Designing a small binder for a bacterial four-helix bundle

How does one protein cover an oily patch on another without burying the charges around it unpaired? That is the problem posed by our target, a bacterial four-helix bundle protein, whose site mixes isoleucines with arginines, lysine and glutamate. The structures and binding effects here are all model predictions, and experiments might show something different.

The target sequence: MNKDSEFKGEPRIKDIRERIFAFAVRIVKLCQYLEKDTKVSKTLIIQLLKAGTSVGANLEEAQAGQSKPDFISKNAISLKEIRAADYWLRLILATNNFEEKVKSGIEELIGESSEIGKIIGSIIISAKKEV

The starting binder, 82 residues long: MSFEEILEKAYELAKKILEGDEDAAKELEEFAKEDPLAKKLIKFVADIAEETGASMASVLSVLKGMFGDEFIEDLEKFIEKQ

Predicted starting complex, target first:
């Protein structure tokens, strides 16, 4: 795998806000495909869309002049949304059959949501140890 | 150095380290020795990277995004407590 992924451009180290926006764009495009071209449950598609796009919206709201405790709590909300998106992606993958291209795209989204969730989760756990 | 400058320097060095630059690793270590707040930041980031298996650059990217430009003072205070 490594090193050689020739089609994705680059697996860069991007600002997390750019990563989350790119993730949300891919979620929207996936949901459009699922609604138009598959028999995936509309309820699951709606849940994925909400969770996958709310991560970025919650990060932007966390910047809106909240108090310090509210700032940490709002980032915990972003963690909950990224974990929810991860769950819905995995559920959709487990309950449907997809062409390899689509399956691979879903698996990439799961990898991205898992990594971001681990990092945010560890930061939040560390912040709470001060009590 | 301001905390924003410390954060950006640590991030740029972490990106170079991810690319295999051994001089950047030495620079990051020296930076931690010269600035007490940089030391706390780098230690915190390294600890999270080790726990998660992520690179230090990814951890720094997430920290920058969680706090954003508007909350850089809050991030500074958070790191000072570490």
């Amino acid at each position: 795998m490594n090193k050689d992924s020739e089609f994705k451009g680059e697996p860069r180290i991007k600002d997390i806000r750019e990563r989350i926006f790119a993730f949300a764009v891919r979620i929207v495009k996936l949901c459009q495909y699922l609604e138009k071209d598959t028999k995936v449950s509309k309820t699951l598609i709606i849940q994925l869309l909400k969770a996958g796009t709310s991560v970025g919206a919650n990060l932007e709201e966390a910047q809106a002049g909240q108090s310090k405790p509210d700032f940490i709590s709002k980032n915990a909300i972003s963690l909950k949304e990224i974990r929810a998106a991860d769950y819905w992606l995995r559920l959709i993958l487990a309950t449907n059959n997809f062409e390899e291209k689509v399956k691979s795209g879903i698996e990439e989204l799961i990898g991205e949501s898992s990594e971001i969730g681990k990092i945010i989760g560890s930061i939040i756990i560390s912040a709470k140890k001060e009590v | 150095m301001s905390f924003e400058e410390i954060l950006e320097k640590a991030y740029e060095l972490a990106k170079k380290i991810l690319e295999g630059d051994e001089d950047a690793a030495k620079e990051l270590e020296e930076f931690a020795k010269e600035d007490p707040l940089a030391k706390k930041l780098i230690k915190f980031v390294a600890d999270i990277a080790e726990e998660t298996g992520a690179s230090m650059a990814s951890v720094l990217s997430v920290l920058k995004g969680m706090f954003g430009d508007e909350f850089i003072e809050d991030l500074e205070k958070f790191i000072e407590k570490q």

At the start, the binder's first helix covers target Ile13, its third lies against target Ser122 and Ile123, and its fourth reaches target Ile16, Ile119 and Ile120. Each variant is compared with the reference, the best design so far, and its swaps are kept only if it improves on it. Swapped residues always belong to the binder.

Is the effect of Phe44 to Leu with Val62 to Ile on affinity positive, negative or null? The prediction is strongly negative. Phe44, in the third helix, rests on target Ile123 and Ser126, and Val62, in the fourth, on target Ile16 and Ile119. The variant has no reliable bound structure. Losing a broad ring or crowding a snug spot could be responsible, and we cannot separate the two.

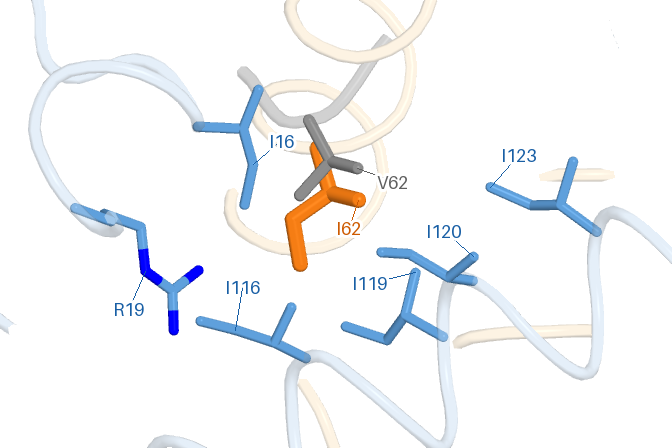
Val62 to Ile near target Ile16, Ile119 and Ile123, with the old side chain gray, the new one orange and target residues blue. Here and below, any dashes link polar atoms that lie close in one sampled model; the text counts only contacts that most of the models share.

What does Val62 to Tyr do to the strength of the complex? It is predicted to weaken it greatly. Again no convincing complex forms. This swap stands alone, so we can infer that the space against target Ile16 and Ile119, which accommodates valine, is probably too tight for an aromatic ring.

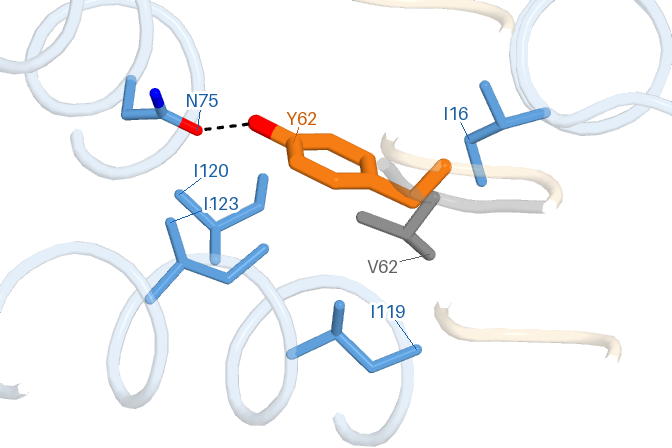
Val62 to Tyr beside target Ile16, Ile119 and Ile120.

Should we worry that Lys64 to Asp with Ile72 to Leu might wreck binding? No, predicted binding improves greatly. Neither old residue has a lasting target contact. Now Asp64, in the fourth helix, forms a salt bridge with target Arg12 and lies against Arg12 and Ile13, while Leu72, in the fifth, also leans on Arg12. Binder Val59 gains contact with target Ile119. Offering arginine an opposite charge and a nonpolar neighbor plausibly helps, though the credit is shared. This variant becomes the reference.

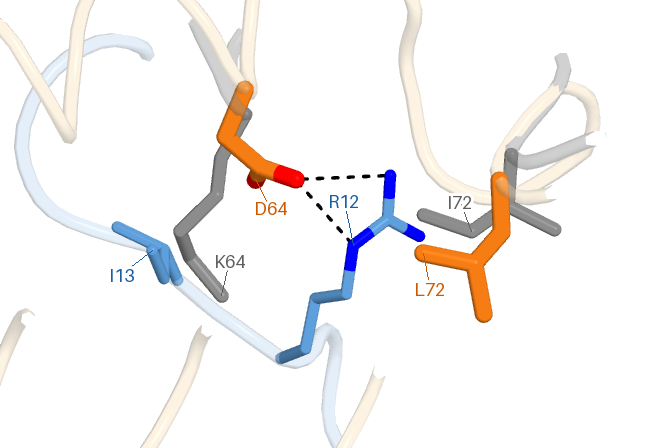
Lys64 to Asp and Ile72 to Leu beside target Arg12 and Ile13.

Does Glu8 to Tyr with Asp64 to Asn reduce affinity? Yes, computed affinity falls. Glu8, in the first helix, lay against target Arg12, whereas tyrosine only grazes Ile13. Asn64 still meets target Ile13 but lacks the charge for the salt bridge. Farther away, binder Glu51 gains a hydrogen bond to target Ser122, while binder Phe78 and Gln82 release target Glu130. Removing both acids near Arg12 is a likely cost.

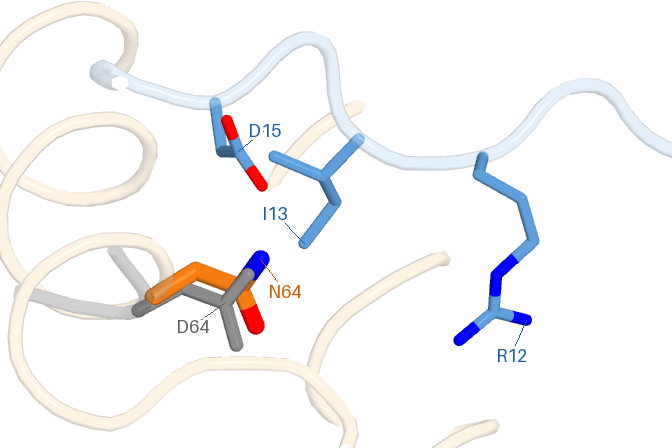
Asp64 to Asn near target Arg12, Ile13 and Asp15.

Is the effect of Phe44 to His positive, negative or null? Sharply negative, by prediction. The phenyl ring covered target Ile123 and Ser126, and with histidine the binder finds no dependable placement. A smaller, more polar ring is presumably a poor cover for isoleucine. Together with the leucine variant, this suggests that the position needs both breadth and hydrophobicity.

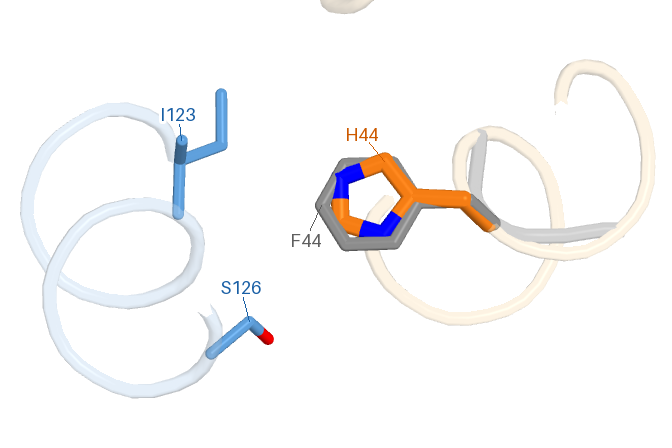
Phe44 to His, laid onto the earlier design's pose, near target Ile123 and Ser126.

What does changing binder Phe71 to Gly do to the complex? It is expected to strengthen it. This loop residue touched target Gln63 in the starting design, but has no persistent contact in the reference, and neither does glycine. Contacts therefore do not explain the gain, although a more flexible loop might settle more easily. We carry Gly71 into the new reference.

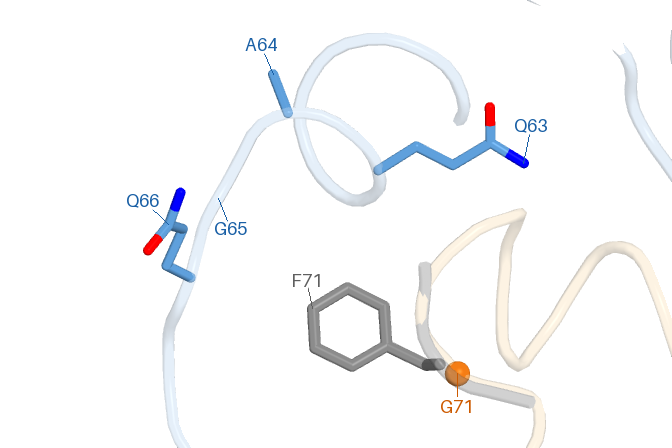
Binder Phe71 to Gly near target Gln63, Ala64, Gly65 and Gln66.

Might Glu51 to Met with Thr52 to Ile damage binding? Yes, it is predicted to worsen severely. In the third helix, Glu51 brushes target Ser122, and Thr52 sits against target Lys118 and Ile119. With both replaced, no trustworthy complex emerges. This partly polar edge may suit the original residues better than two greasy ones, but neither swap is tested alone.

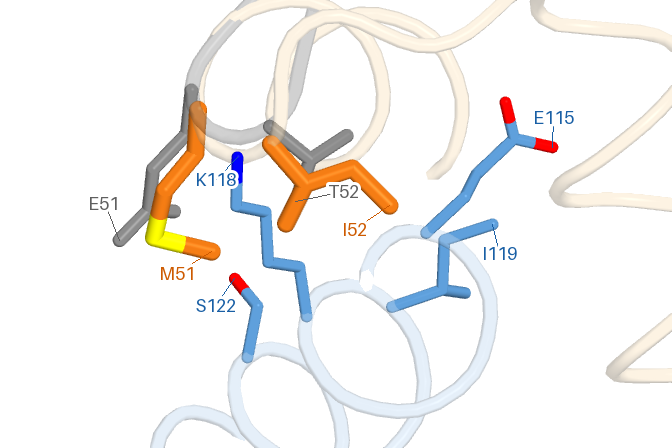
Glu51 to Met and Thr52 to Ile, laid onto the earlier design's pose, near target Glu115, Lys118, Ile119 and Ser122.

Does Ser58 to Asp with Met66 to Asp lower affinity? Yes, modelled affinity drops steeply, and the binder's position becomes uncertain. Both residues are in the fourth helix. Ser58 hydrogen bonds to target Arg19 and Glu115, while Met66 nestles among target Phe71, Asn75, Ile120 and Ile123, its backbone bonding to Asn75. Burying a charge in that pocket should be costly, and Asp58 could also repel Glu115.

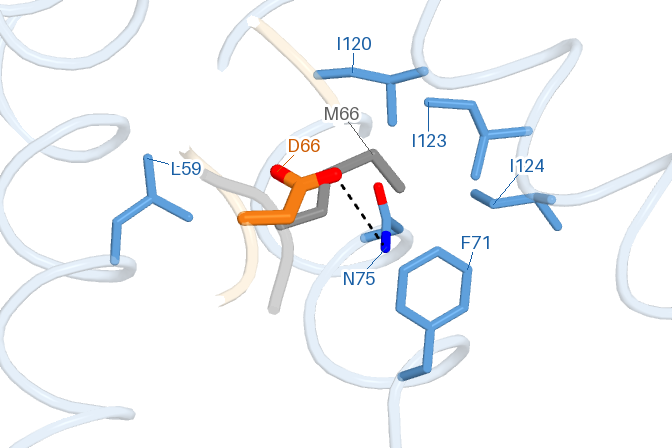
Met66 to Asp among target Phe71, Asn75, Ile120 and Ile123.

Is Gly68 to Asn positive, negative or null for affinity? The computed effect is negative. Gly68, in the loop after the fourth helix, makes a backbone hydrogen bond to target Arg12. Asparagine instead touches and hydrogen bonds to target Gln63, and binder Met66 loses its backbone bond to target Asn75. The turn may depend on a shape that glycine adopts more readily, so a new bond need not mean a net gain.

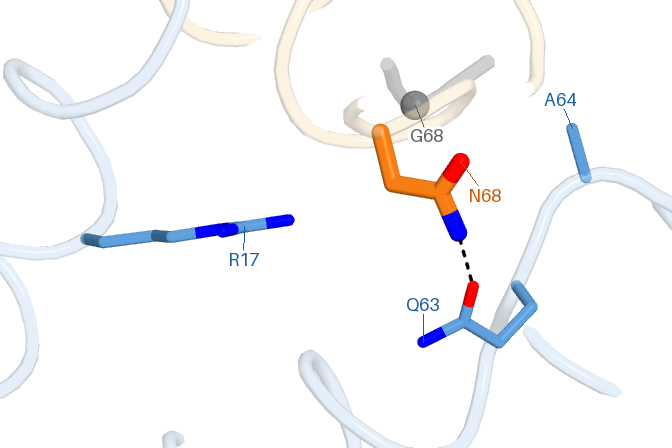
Gly68 to Asn near target Arg17, Gln63 and Ala64.

What do Ile48 to Val and Asp64 to Gln do to the complex? They are predicted to weaken it. In the third helix, the shorter Val48 keeps target Ile123 but loses Ser122. Gln64 gives up the salt bridge to target Arg12 and the contact with Ile13, merely skimming Ile16 and Arg17. Hydrogen bonds from binder Gly68 and Asp69 to target Arg12, and from binder Ser61 to target Ile16, also vanish. Asp64 may help organize this network, though Val48 could share the blame.

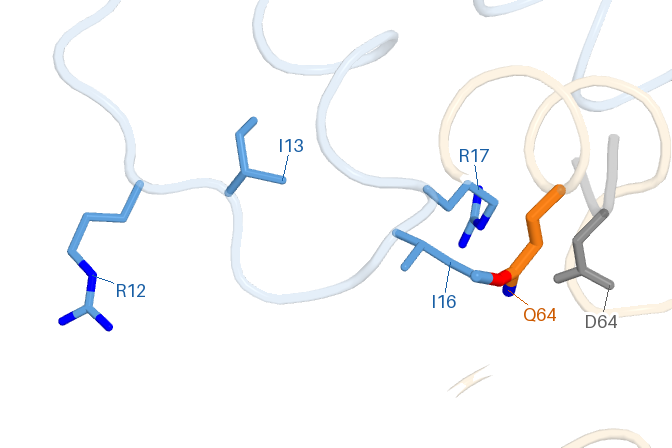
Asp64 to Gln near target Arg12, Ile13, Ile16 and Arg17.

Is there reason to fear Ser61 to Ile with Asp74 to Leu? Yes, binding is expected to worsen. Ser61, in the fourth helix, hydrogen bonds to the backbone of target Ile16. Isoleucine presses against target Ile16 and Arg19 but cannot make that bond, and binder Val62 loses Ile16. Leu74, in the fifth helix, reaches target Ser67, where aspartate had no regular partner. The added packing apparently fails to repay the losses.

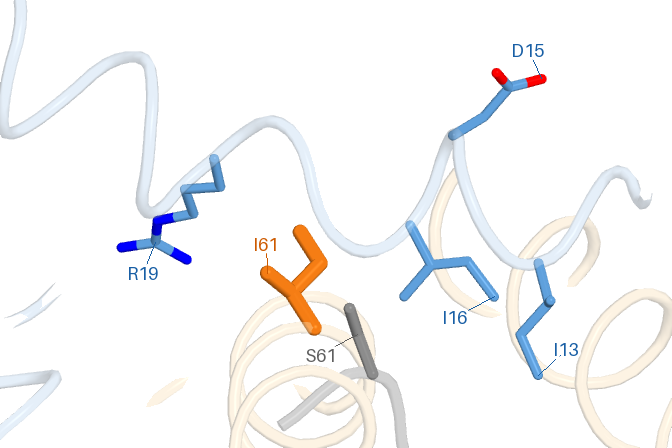
Ser61 to Ile beside target Asp15, Ile16 and Arg19.

Does Glu8 to Asn with Glu70 to Ala reduce affinity? No, predicted affinity holds steady. Glu8 only skims target Arg12 in this reference, and asparagine skims Arg12 and Ile13. In the loop, Glu70 brushes target Gln63, Gly65 and Gln66, and alanine just Gln63. Such faint contacts probably contribute little, and the reference stands.

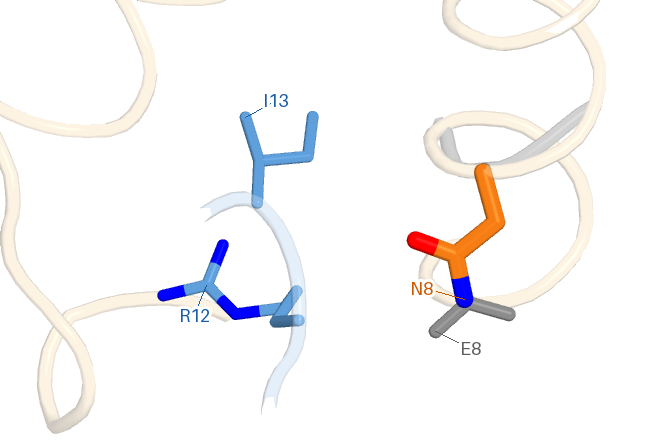
Glu8 to Asn near target Arg12 and Ile13.

Is the effect of Glu8 to Lys with Phe67 to Tyr positive, negative or null? Essentially null in the prediction. Lys8 lies more fully against target Arg12 than glutamate did, despite their like charges. Tyr67, at the end of the fourth helix, meets target Phe71 just as phenylalanine does. Binder Phe78 also picks up target Ser126, without evident benefit.

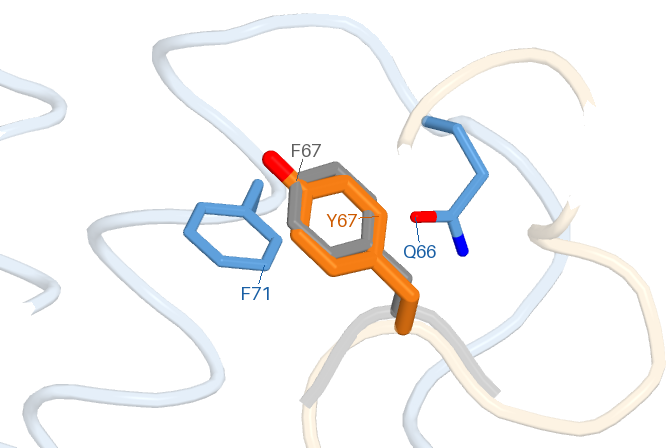
Phe67 to Tyr near target Gln66 and Phe71.

What does Asp74 to Ser do to the strength of the complex? Nothing notable is predicted. Aspartate has no firm hold on the target, and serine only grazes target Gly65. This position seems too peripheral for its charge to matter much.

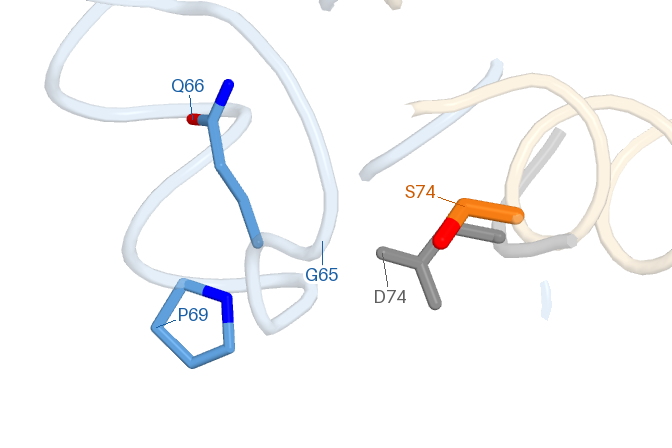
Asp74 to Ser near target Gly65, Gln66 and Pro69.

Should Phe67 to Tyr on its own worry us? No, it leaves modelled binding about the same. Either ring rests on target Phe71, so the hydroxyl appears to be tolerated without adding anything. This also suggests that Lys8 was close to neutral in the earlier pair.

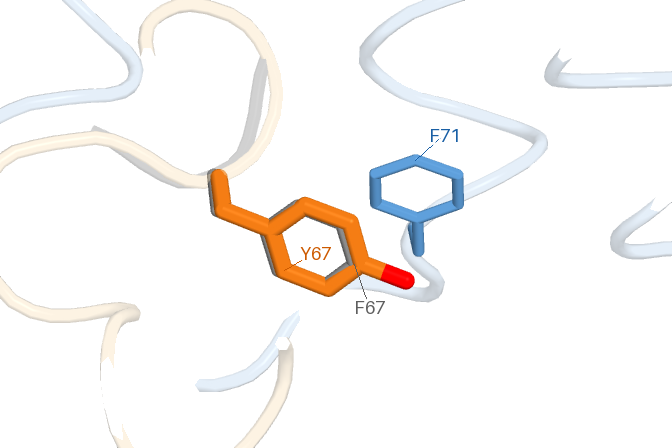
Phe67 to Tyr beside target Phe71.

Does Ser61 to Val with Gly65 to Ile cost affinity? Yes, the predicted loss is large. Val61 touches target Ile16 but forfeits the hydrogen bond to its backbone. Gly65, one helical turn along, sits lightly by target Ile16, Leu59 and Gln63, whereas isoleucine pushes against Ile16, Arg17, Ile20 and Leu59. Meanwhile binder Leu7, Val62 and Gly68 lose target Ile13, Ile16 and Arg12, respectively. The extra bulk may wedge the helix away from its seat.

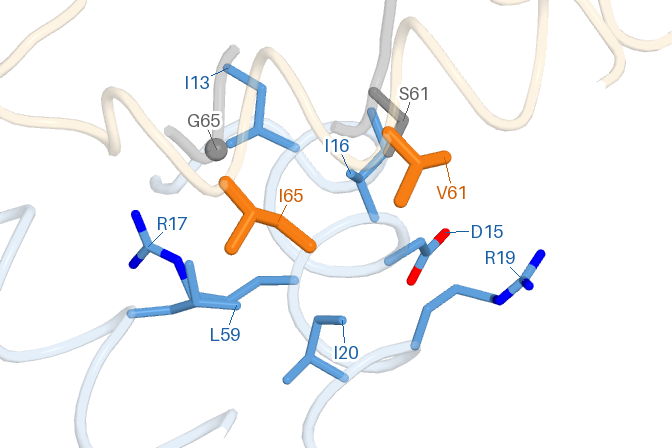
Gly65 to Ile and Ser61 to Val near target Ile16, Arg17, Ile20 and Leu59.

Is Asp69 to Tyr positive, negative or null? The computed effect is about null. This loop residue keeps its backbone hydrogen bond to target Arg12, while trading a salt bridge with target Arg17 for packing against the same arginine. Aromatic rings are good partners for arginine, so one interaction may simply replace the other.

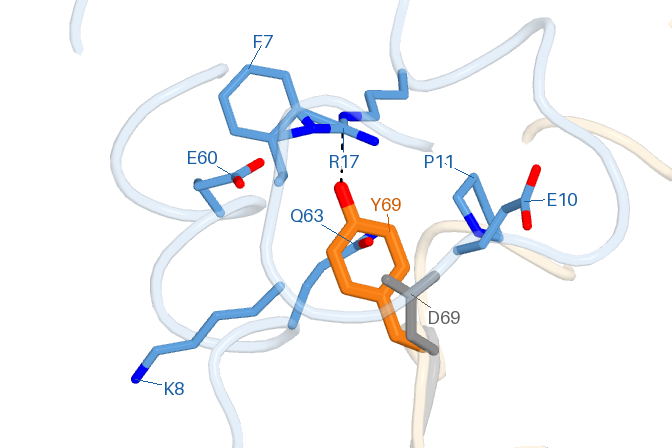
Asp69 to Tyr near target Pro11, Arg17 and Gln63.

What do Asp64 to Tyr and Phe78 to Ile do to the complex? We see a predicted weakening. Tyr64 retains target Ile13 but loses the salt bridge to Arg12, and binder Gly68 and Asp69 lose their bonds to that arginine, although binder Tyr11 now touches it. In the fifth helix, Ile78 keeps target Ala127 but not Glu130, and binder Phe44 slips off target Ile123. Each variant that removes Asp64 fares worse, which points to its charge, though each carries another swap.

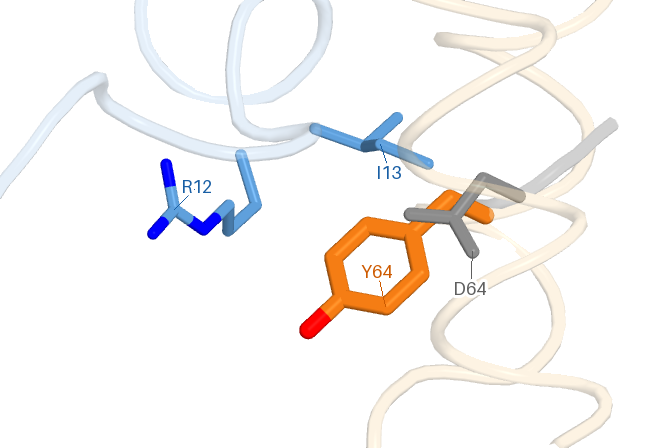
Asp64 to Tyr beside target Arg12 and Ile13.

Could Glu8 to Leu with Val62 to Thr spoil binding? No, they are predicted to enhance it. Where glutamate only brushed target Arg12, leucine settles against both Arg12 and Ile13. Threonine, shaped much like valine, preserves the contacts with target Ile16 and Ile119, although binder Ser58 loses its hydrogen bond to target Arg19. Better coverage by Leu8 is a plausible explanation, but neither swap is isolated. Both are kept.

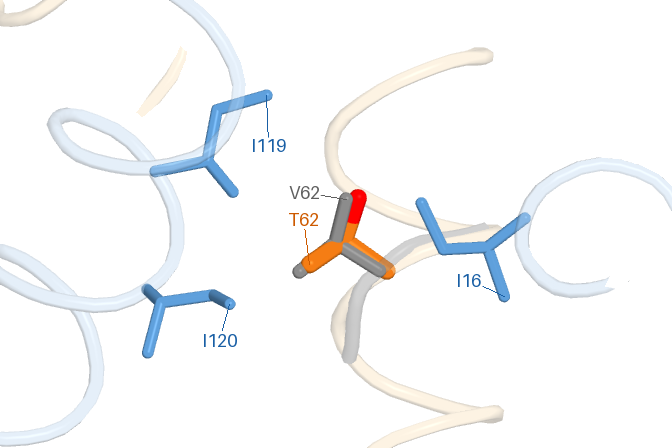
Val62 to Thr beside target Ile16, Ile119 and Ile120.

That variant is the best overall, carrying Glu8 to Leu, Val62 to Thr, Lys64 to Asp, Phe71 to Gly and Ile72 to Leu. Its interface is modelled with confidence, and its predicted binding is far better than at the start.

The final sequence: MSFEEILLKAYELAKKILEGDEDAAKELEEFAKEDPLAKKLIKFVADIAEETGASMASVLSTLDGMFGDEGLEDLEKFIEKQ

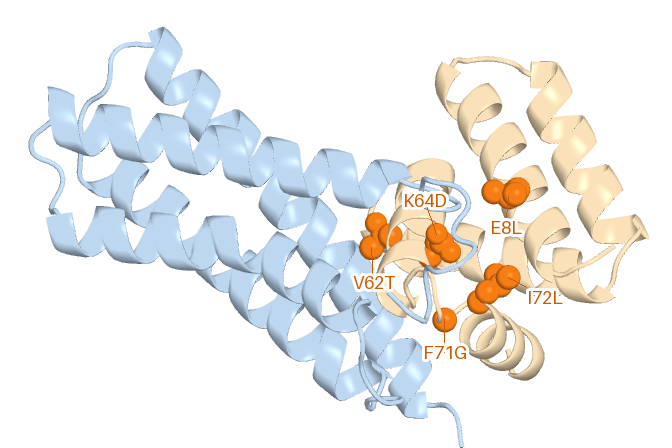
The whole final complex, with the target pale blue, the binder pale orange and the side chains that differ from the start as orange spheres.

So what does this target want? On its hydrophobic face, the predictions favor binder Phe44 over target Ile123, the flexible, nonpolar Met66 among target Phe71, Ile120 and Ile123, and a compact valine or threonine at binder position 62 against target Ile16 and Ile119. Binder position 67 accepts phenylalanine or tyrosine. Around target Arg12 and Ile13, they favor the negative charge of binder Asp64, leucines at binder positions 8 and 72, and backbone hydrogen bonds from the loop at Gly68 and Asp69. They also favor a small hydrogen-bonding side chain at binder position 61, facing the backbone of target Ile16, and glycine at binder positions 65, 68 and 71.

The predictions argue against bulk at binder positions 61, 62 and 65, polar or charged replacements at 44 and 66, a neutral residue at 64, and making 51 and 52 greasy together. Much of this rests on paired swaps, so the individual assignments remain inferences.